# Mutating a nanobody against nicotine blue oxidoreductase

Target, nicotine blue oxidoreductase (nboR) from Paenarthrobacter nicotinovorans: MGDTDLPCVTGVLLAAGAGKRLGRGPKALLPYRGRTLVEDAAETMLVGGCHEVVIVLGANAQAVCARANLEPYRIVVNHDWSSGMGSSYLAGDAAAHTKNHILVALVDQPGLSVTTVGRLLVSHRPGRISSAAYSSLDSPRVLRRGHPMVIDAGLRPAVASTVSGDAGARVFLRQKPWLVDLIDCSDESTGEDVDTVEQMYRLL

Starting nanobody, numbered sequentially along the chain: EVQLLESGGGEVQPGGSLRLSCAASGFTFSSYAISWYRQAPGKQREWVSYISSGGTTFYAESVKGRFTISRDNAKNTLYLQMSSLRAEDTAVYYCAREDLYKSWMRDYFDIWGQGTLVTVKP

The predicted pose of the binder on its target:
């Protein structure tokens, strides 16, 4: 183990979606914990231990940049956002330094905590994927992978090679489940998204 | 109404072949990736195969080389050609529509079919 060459972690925040099902404009700009969702998530990633944060925008990128304070972060605009989340992942992955692990988070999933980010980074093992995982009320003994997720620098090329606009990294995870460590974060969050008006209570 | 409807299940001898179909309606089939899943009695649902909107395919290791996923966008139909069937392939088989815009790392499916039973018996 090289003591001076330990990889840093780039946070990759996927925030490219249009938010059409919710009908409240871009989800990135929804109020959350005194800020916007995008500001809250990005700051949480930095404070939690990421060495930098890359925010991937797409739909409504101009509005997001005009209304959120994103100065501390690096912005990448994915013009191919409509092809699916996979293209946003590839844009963020391409922006991260090749020696870094990436910690991937979604603006859609509120409740990201500094504790969750820190737990993943501390628990991460070389050559693996470390995934936040959440139990559900239906199956309280079963952890299901969710976000955020740390992808080891050594695995980034293999994950990227399976990603297309509509395939996402989920194909890699389905093919090689033995590379995934599930890290229980149920004490911090439910791991649920905000996609509809009925789910807006999750932002309170 | 968005629907997926599986068919083609039945009983087959070990080493045999079977072709499953999944008829889609109520959405633009050609724009979505679709997966096959299966669930044996008493076991968790297991991913089998995936095909992208553009026709790129992936397989679970347990079925690679024996199963072939395909799609006919003109007929709004997904297929699973199964060959060299084994007892462990006995399960209810489901098709599921992949989400275009939700988390790409989660197993999230908004539409599932009702399933078709495949039984492999000596």
């Amino acid at each position: 183990m090289g003591d001076t060459d330990l990889p840093c972690v780039t946070g990759v925040l996927l925030a490219a979606g249009a938010g059409k099902r919710l009908g409240r404009g871009p989800k990135a700009l929804l109020p959350y914990r005194g800020r916007t969702l995008v500001e809250d998530a990005a700051e949480t990633m930095l404070v939690g231990g990421c060495h930098e944060v890359v925010i991937v925008l797409g739909a409504n990128a101009q509005a997001v940049c005009a209304r959120a304070n994103l100065e501390p972060y690096r912005i990448v605009v994915n013009h191919d956002w409509s092809s699916g989340m996979g293209s946003s992942y590839l844009a963020g992955d391409a922006a991260a330094h090749t020696k870094n692990h990436i910690l991937v988070a979604l603006v859609d999933q509120p409740g990201l905590s500094v504790t969750t980010v820190g737990r993943l980074l501390v628990s991460h093992r070389p050559g693996r994927i470390s995934s936040a995982a959440y139990s559900s009320l239906d199956s309280p003994r079963v952890l299901r992978r969710g976000h955020p997720m740390v992808i080891d620098a050594g695995l980034r090329p293999a994950v990227a090679s399976t990603v297309s606009g509509d395939a996402g990294a989920r194909v890699f995870l389905r093919q090689k489940p033995w590379l995934v460590d599930l890290i229980d974060c149920s004490d911090e969050s439910t791991g649920e998204d905000v996609d509809t008006v009925e789910q807006m209570y999750r932002l309170l | 109404e968005v629907q997926l409807l599986e068919s083609g299940g039945g009983e087959v001898q070990p080493g045999g072949s079977l072709r499953l179909s999944c008829a889609a309606s109520g959405f633009t089939f050609s724009s979505y990736a679709i997966s096959w899943y299966r669930q044996a009695p008493g076991k968790q649902r297991e991913w089998v195969s995936y095909i992208s909107s553009g026709g790129t395919t992936f397989y679970a290791e347990s079925v690679k080389g024996r199963f072939t996923i395909s799609r006919d966008n003109a007929k709004n139909t997904l297929y699973l050609q199964m060959s060299s069937l084994r007892a462990e392939d006995t399960a209810v088989y489901y098709c599921a529509r992949e989400d275009l815009y939700k988390s790409w790392m989660r197993d999230y499916f908004d539409i599932w079919g009702q399933g078709t039973l495949v039984t492999v018996k000596p």

Every structure and binding change described here is a computer prediction, and none has been measured.

Step 1. Problem: The starting nanobody, our first template, receives leucine in place of Tyr50 in CDR2 and tryptophan in place of both Ser103 and Met105 in CDR3. Tyr50 rests on the target's Ala167 and Val171, Ser103 hydrogen-bonds to its His147, and Met105 lies against its Val104, His147, Met149 and Leu173. Are these mutations likely to harm binding? Solution: No, they are predicted to be neutral, and the template stays. Trp105 reaches the target's Leu106, but Leu50 keeps only Val171 and Trp103 loses the hydrogen bond. Gains and losses may cancel.

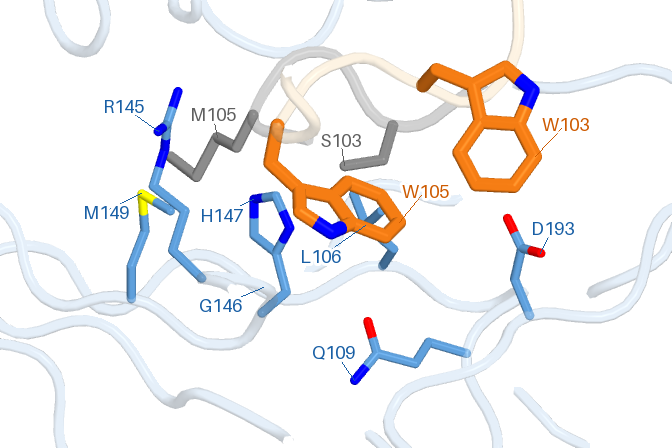
Tryptophan in place of Ser103 and Met105 near target Leu106, His147 and Met149, with old side chains gray, new ones orange and target residues blue. Each close-up shows one of several predicted models, with close polar atoms joined by dashes; the description keeps to bonds found in a majority of the models.

Step 2. Problem: Take glutamate in place of Trp104, tryptophan in place of Met105 and aspartate in place of Arg106. Trp104 nestles among the target's Leu14, Met85 and Tyr89, Met105 occupies the neighboring patch, and Arg106 forms a salt bridge with target Asp193. Does this variant retain less affinity than the template? Solution: Yes, it is predicted to retain less, and is set aside. No reliable pose emerges, though placing a charge among largely nonpolar residues is a plausible cost.

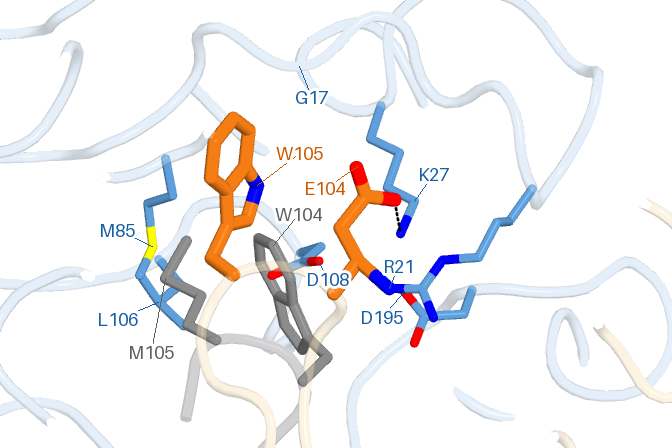
Glutamate in place of Trp104 and tryptophan in place of Met105 near target Arg21, Lys27 and Met85, with the old binder laid onto the new pose.

Step 3. Problem: Try tyrosine in place of Ser52, a CDR2 residue with no lasting target contact, and tryptophan in place of Met105, beside target His147 and Met149. Good idea or bad idea for binding? Solution: Bad idea, by prediction: binding drops, and the template stays. The pose is too uncertain to explain why. Trp105 also appears in the neutral step 1, so suspicion leans toward Tyr52, without proof.

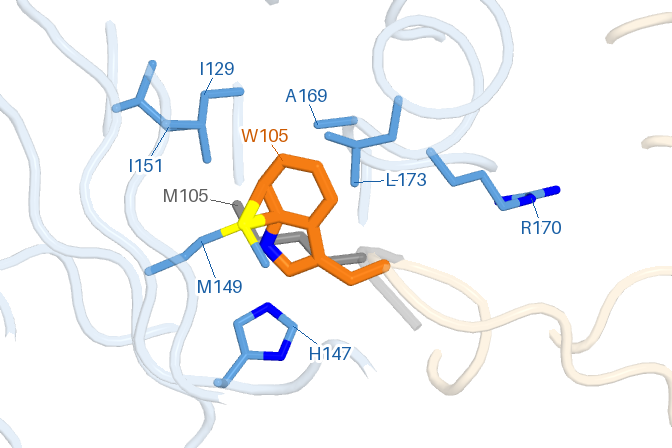
Tryptophan in place of Met105, with target His147, Met149 and Leu173.

Step 4. Problem: Consider serine in place of Thr56, phenylalanine in place of Met105 and threonine in place of Arg106. Thr56, in CDR2, has no steady partner, Met105 touches target Val104, His147 and Met149, and Arg106 pairs with target Asp193. Could you say whether the change is favorable? Solution: Yes, it is predicted to be slightly favorable, and this becomes the template. Phe105 keeps those three partners and trades target Leu173 for Leu106. Thr106 gives up the salt bridge, Ser56 stays free, and the binder's Ser35 gains a hydrogen bond to target Arg174. An aromatic ring may suit the mostly nonpolar patch, but the credit cannot be divided.

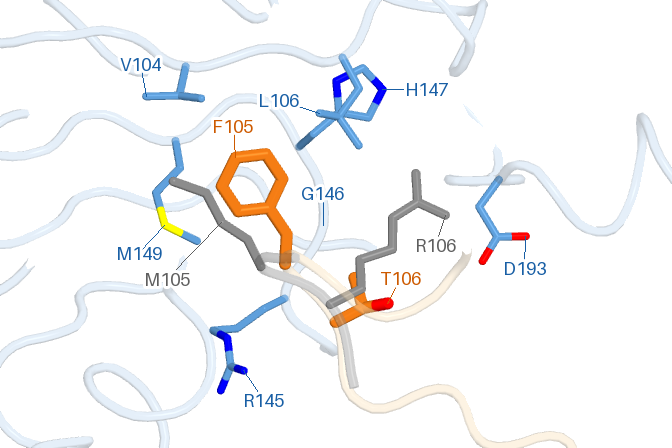
Phenylalanine in place of Met105 and threonine in place of Arg106, with target Val104, Leu106, His147 and Asp193.

Step 5. Problem: CDR2 receives lysine in place of Ser52, which grazes target Asp166, and leucine in place of Phe58, which leans on target Val171. In which direction, if any, does binding move? Solution: Downward: predicted binding deteriorates sharply, and the template stays. With no dependable pose, we can only guess that lysine is too long for the site despite its complementary charge, or that leucine covers less surface than the ring.

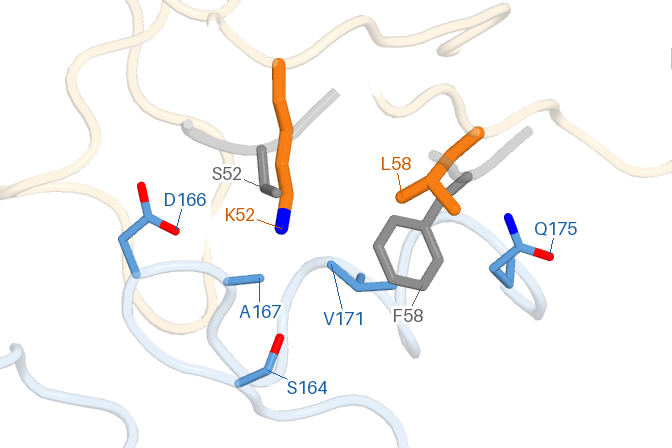
Lysine in place of Ser52 and leucine in place of Phe58, with target Asp166 and Val171.

Step 6. Problem: Put threonine back in place of Ser56, which has no steady contact, and glycine in place of Phe105, which presses on target Val104, Leu106, His147 and Met149. Is this likely to be harmful? Solution: Yes, it is predicted to be very harmful, and neither mutation is kept. The pose is uncertain. Since the starting design tolerates Thr56, the likelier cause is glycine, which removes the packing side chain and can loosen the loop.

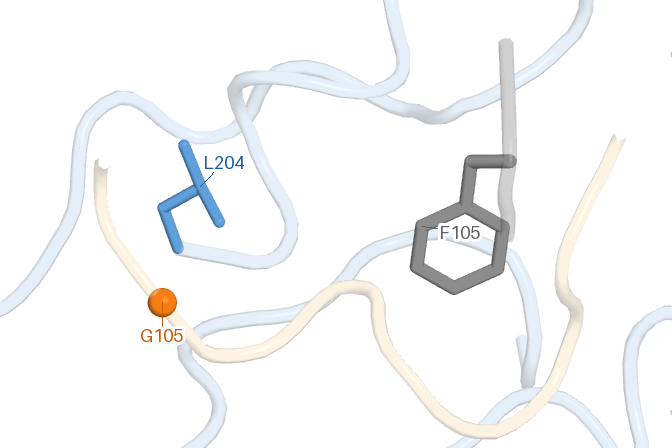
Glycine in place of Phe105 near target Leu204, with the old binder laid onto the new pose.

Step 7. Problem: The only mutation is glutamine in place of Glu98, a CDR3 residue that forms salt bridges with target Arg170 and Arg174. Does the variant retain less affinity? Solution: Yes, it is expected to retain far less, so Glu98 stays. The variant cannot be placed reliably on the target. Glutamine has nearly the shape of glutamate but no charge, which suggests that the charge is what matters beside these arginines.

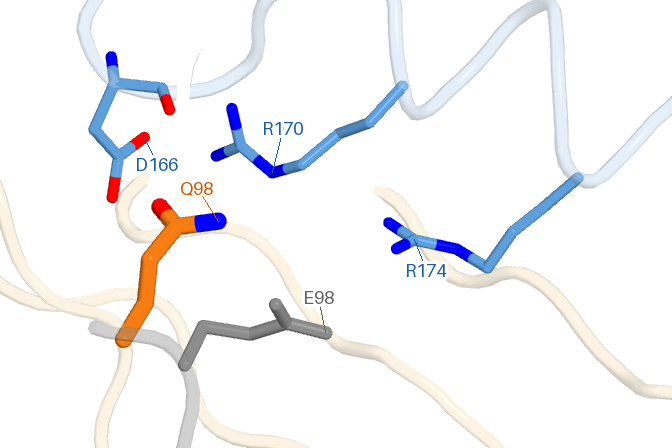
Glutamine in place of Glu98, with target Asp166, Arg170 and Arg174.

Step 8. Problem: Try tyrosine in place of Phe58, which sits on target Val171, and glycine in place of Ser103, which just brushes target Arg170. Good idea or bad idea? Solution: Good idea: predicted affinity rises, and both mutations enter the template. Tyr58 keeps Val171, spreads onto the target's Ala167 and Gln175, and hydrogen-bonds to the backbone of its Thr162 and Gly165. Gly103 still only brushes Arg170. The new hydroxyl offers the most visible explanation, although glycine could help by letting CDR3 settle differently.

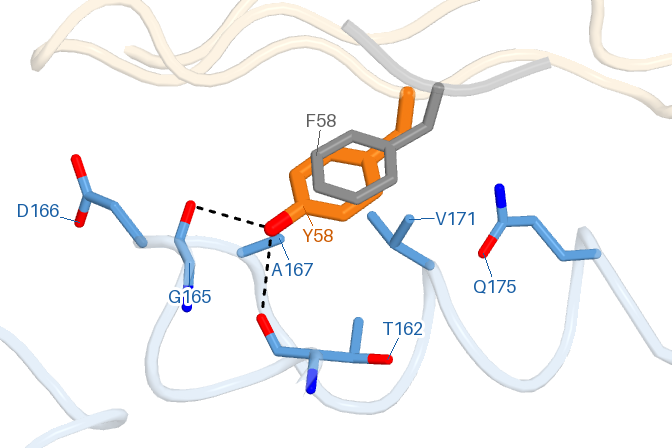
Tyrosine in place of Phe58, with target Thr162, Gly165, Val171 and Gln175.

Step 9. Problem: CDR3 receives methionine in place of Leu100, which makes only glancing contact with target Met85. Would you call this favorable? Solution: It is predicted to be neutral, and the template keeps leucine. Met100 finds no steady partner, while contacts elsewhere come and go. Exchanging two nonpolar side chains that hardly engage the target probably changes little.

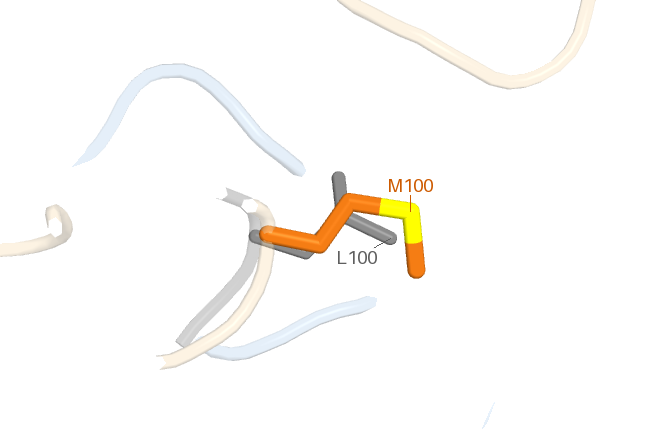
Methionine in place of Leu100, with no target residue close enough to draw.

Step 10. Problem: Take threonine in place of Ser52, which now hydrogen-bonds to target Asp166, and phenylalanine in place of Tyr58, which bonds to the target backbone at Thr162 and Gly165. Which way, if either, does binding go? Solution: Downward: computed binding falls steeply, and the template stays. No trustworthy pose shows why. Losing the tyrosine hydroxyl may contribute, but earlier templates manage with Phe58, so threonine's extra methyl may also crowd a tight spot.

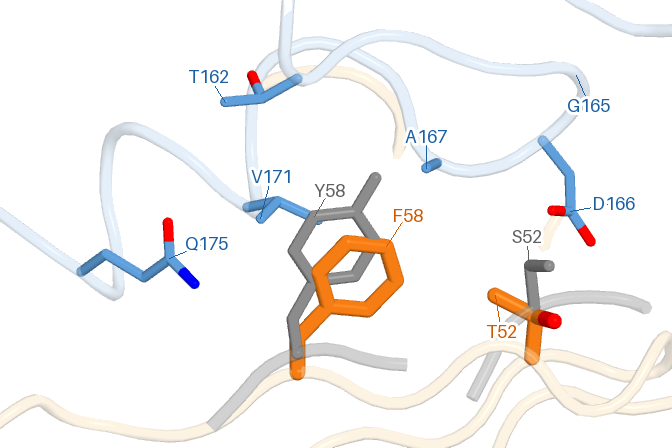
Threonine in place of Ser52 and phenylalanine in place of Tyr58, with target Thr162, Gly165 and Asp166.

Step 11. Problem: Put glutamate in place of Leu100, the residue that skims target Met85. Is this likely to harm binding? Solution: No, it is predicted to be strongly beneficial, and the variant becomes the template. The backbone of Glu100 hydrogen-bonds to target Arg170. The binder's Tyr50 now also bonds to that arginine, and its Ser56 to target Asp166. Glu100 shows no salt bridge, so the contacts explain the gain only partly. Its charge may be welcome near the target's arginines, an attraction that neither leucine nor methionine offers.

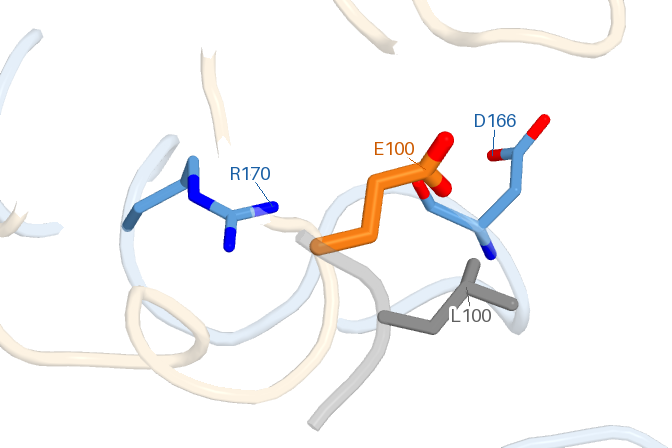
Glutamate in place of Leu100, with target Asp166 and Arg170.

Step 12. Problem: Consider leucine in place of Trp104, which contacts target Met85, Gly86, Tyr89, Val163, Gly168 and Ala169. Does this variant retain less affinity than the template? Solution: No, it is predicted to retain about the same, and Trp104 stays. Leu104 fits against target Leu14, Met85, Tyr89, Leu106 and Ala169 and preserves the backbone hydrogen bond with Arg170. The pocket seems to need a sizeable hydrophobic group, which need not be aromatic.

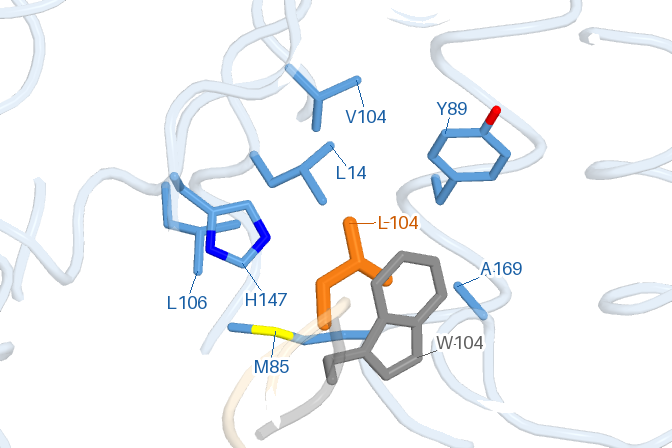
Leucine in place of Trp104, with target Leu14, Met85, Tyr89 and Leu106.

Step 13. Problem: Try asparagine in place of Trp104 and glutamate in place of both Thr106 and Asp107. Trp104 fills the pocket by target Met85 and Tyr89, Thr106 lies on target Gly146 and His147, and Asp107 holds target Arg145 through a salt bridge and hydrogen bonds. Good idea or bad idea? Solution: Bad idea: predicted binding drops greatly, and nothing is carried forward. The pose is unresolved. As in step 2, a polar residue at 104 and an acid at 106 arrive together, so either could be responsible, as could the longer side chain at 107.

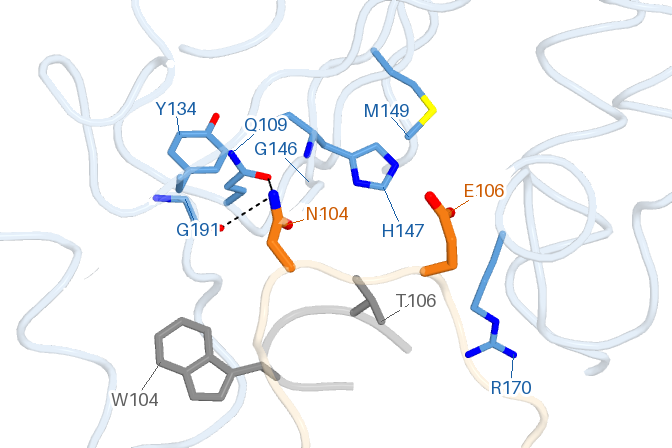
Asparagine in place of Trp104 and glutamate in place of Thr106 near target Gly146, His147 and Arg170, with the old binder laid onto the new pose.

Step 14. Problem: Take asparagine in place of Phe105, which rests against target Val104, Leu106, His147, Pro148 and Met149. Could you say whether this is favorable? Solution: No, it is predicted to be highly unfavorable, and the template stays. Asn105 hydrogen-bonds to target Arg145, Gly146 and His147 but loses touch with Val104, Leu106 and Pro148. The new bonds apparently cannot repay the lost hydrophobic packing and the cost of taking an amide out of water.

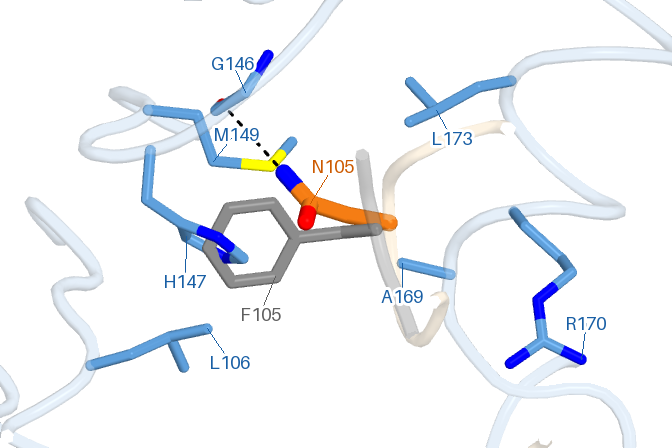
Asparagine in place of Phe105, with target Leu106, Gly146, His147 and Met149.

The best design is the template from step 11, which differs from the start by Ser56, Tyr58, Glu100, Gly103, Phe105 and Thr106. It is predicted to bind far better than the start, and its modelled interface is moderately confident.

Its sequence: EVQLLESGGGEVQPGGSLRLSCAASGFTFSSYAISWYRQAPGKQREWVSYISSGGSTYYAESVKGRFTISRDNAKNTLYLQMSSLRAEDTAVYYCAREDEYKGWFTDYFDIWGQGTLVTVKP

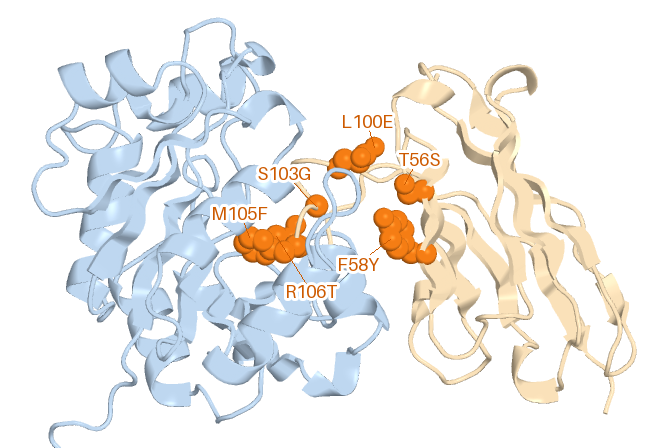
The whole final complex, with the target pale blue, the binder pale orange and the side chains that differ from the start as orange spheres.

Against this target, the predictions favor two hydrophobic anchors in the binder's CDR3: tryptophan or leucine at 104, against target Met85 and Tyr89, and a large nonpolar residue such as phenylalanine at 105, against target Val104, Leu106 and Met149. They also favor acidic residues near the target's arginines. Single mutations support glutamate at binder positions 98 and 100, near target Arg174 and Arg170, while the case for Asp107, paired with target Arg145, rests mainly on its contacts. In CDR2 they favor small serines at 52 and 56 and tyrosine at 58, all hydrogen-bonding to target Asp166, although none is varied alone.

The predictions argue most clearly against neutralizing Glu98 or putting asparagine at 105. Combined mutations also caution against glycine at 105, polar residues at 104, acids at 106 and side chains larger than serine at 52.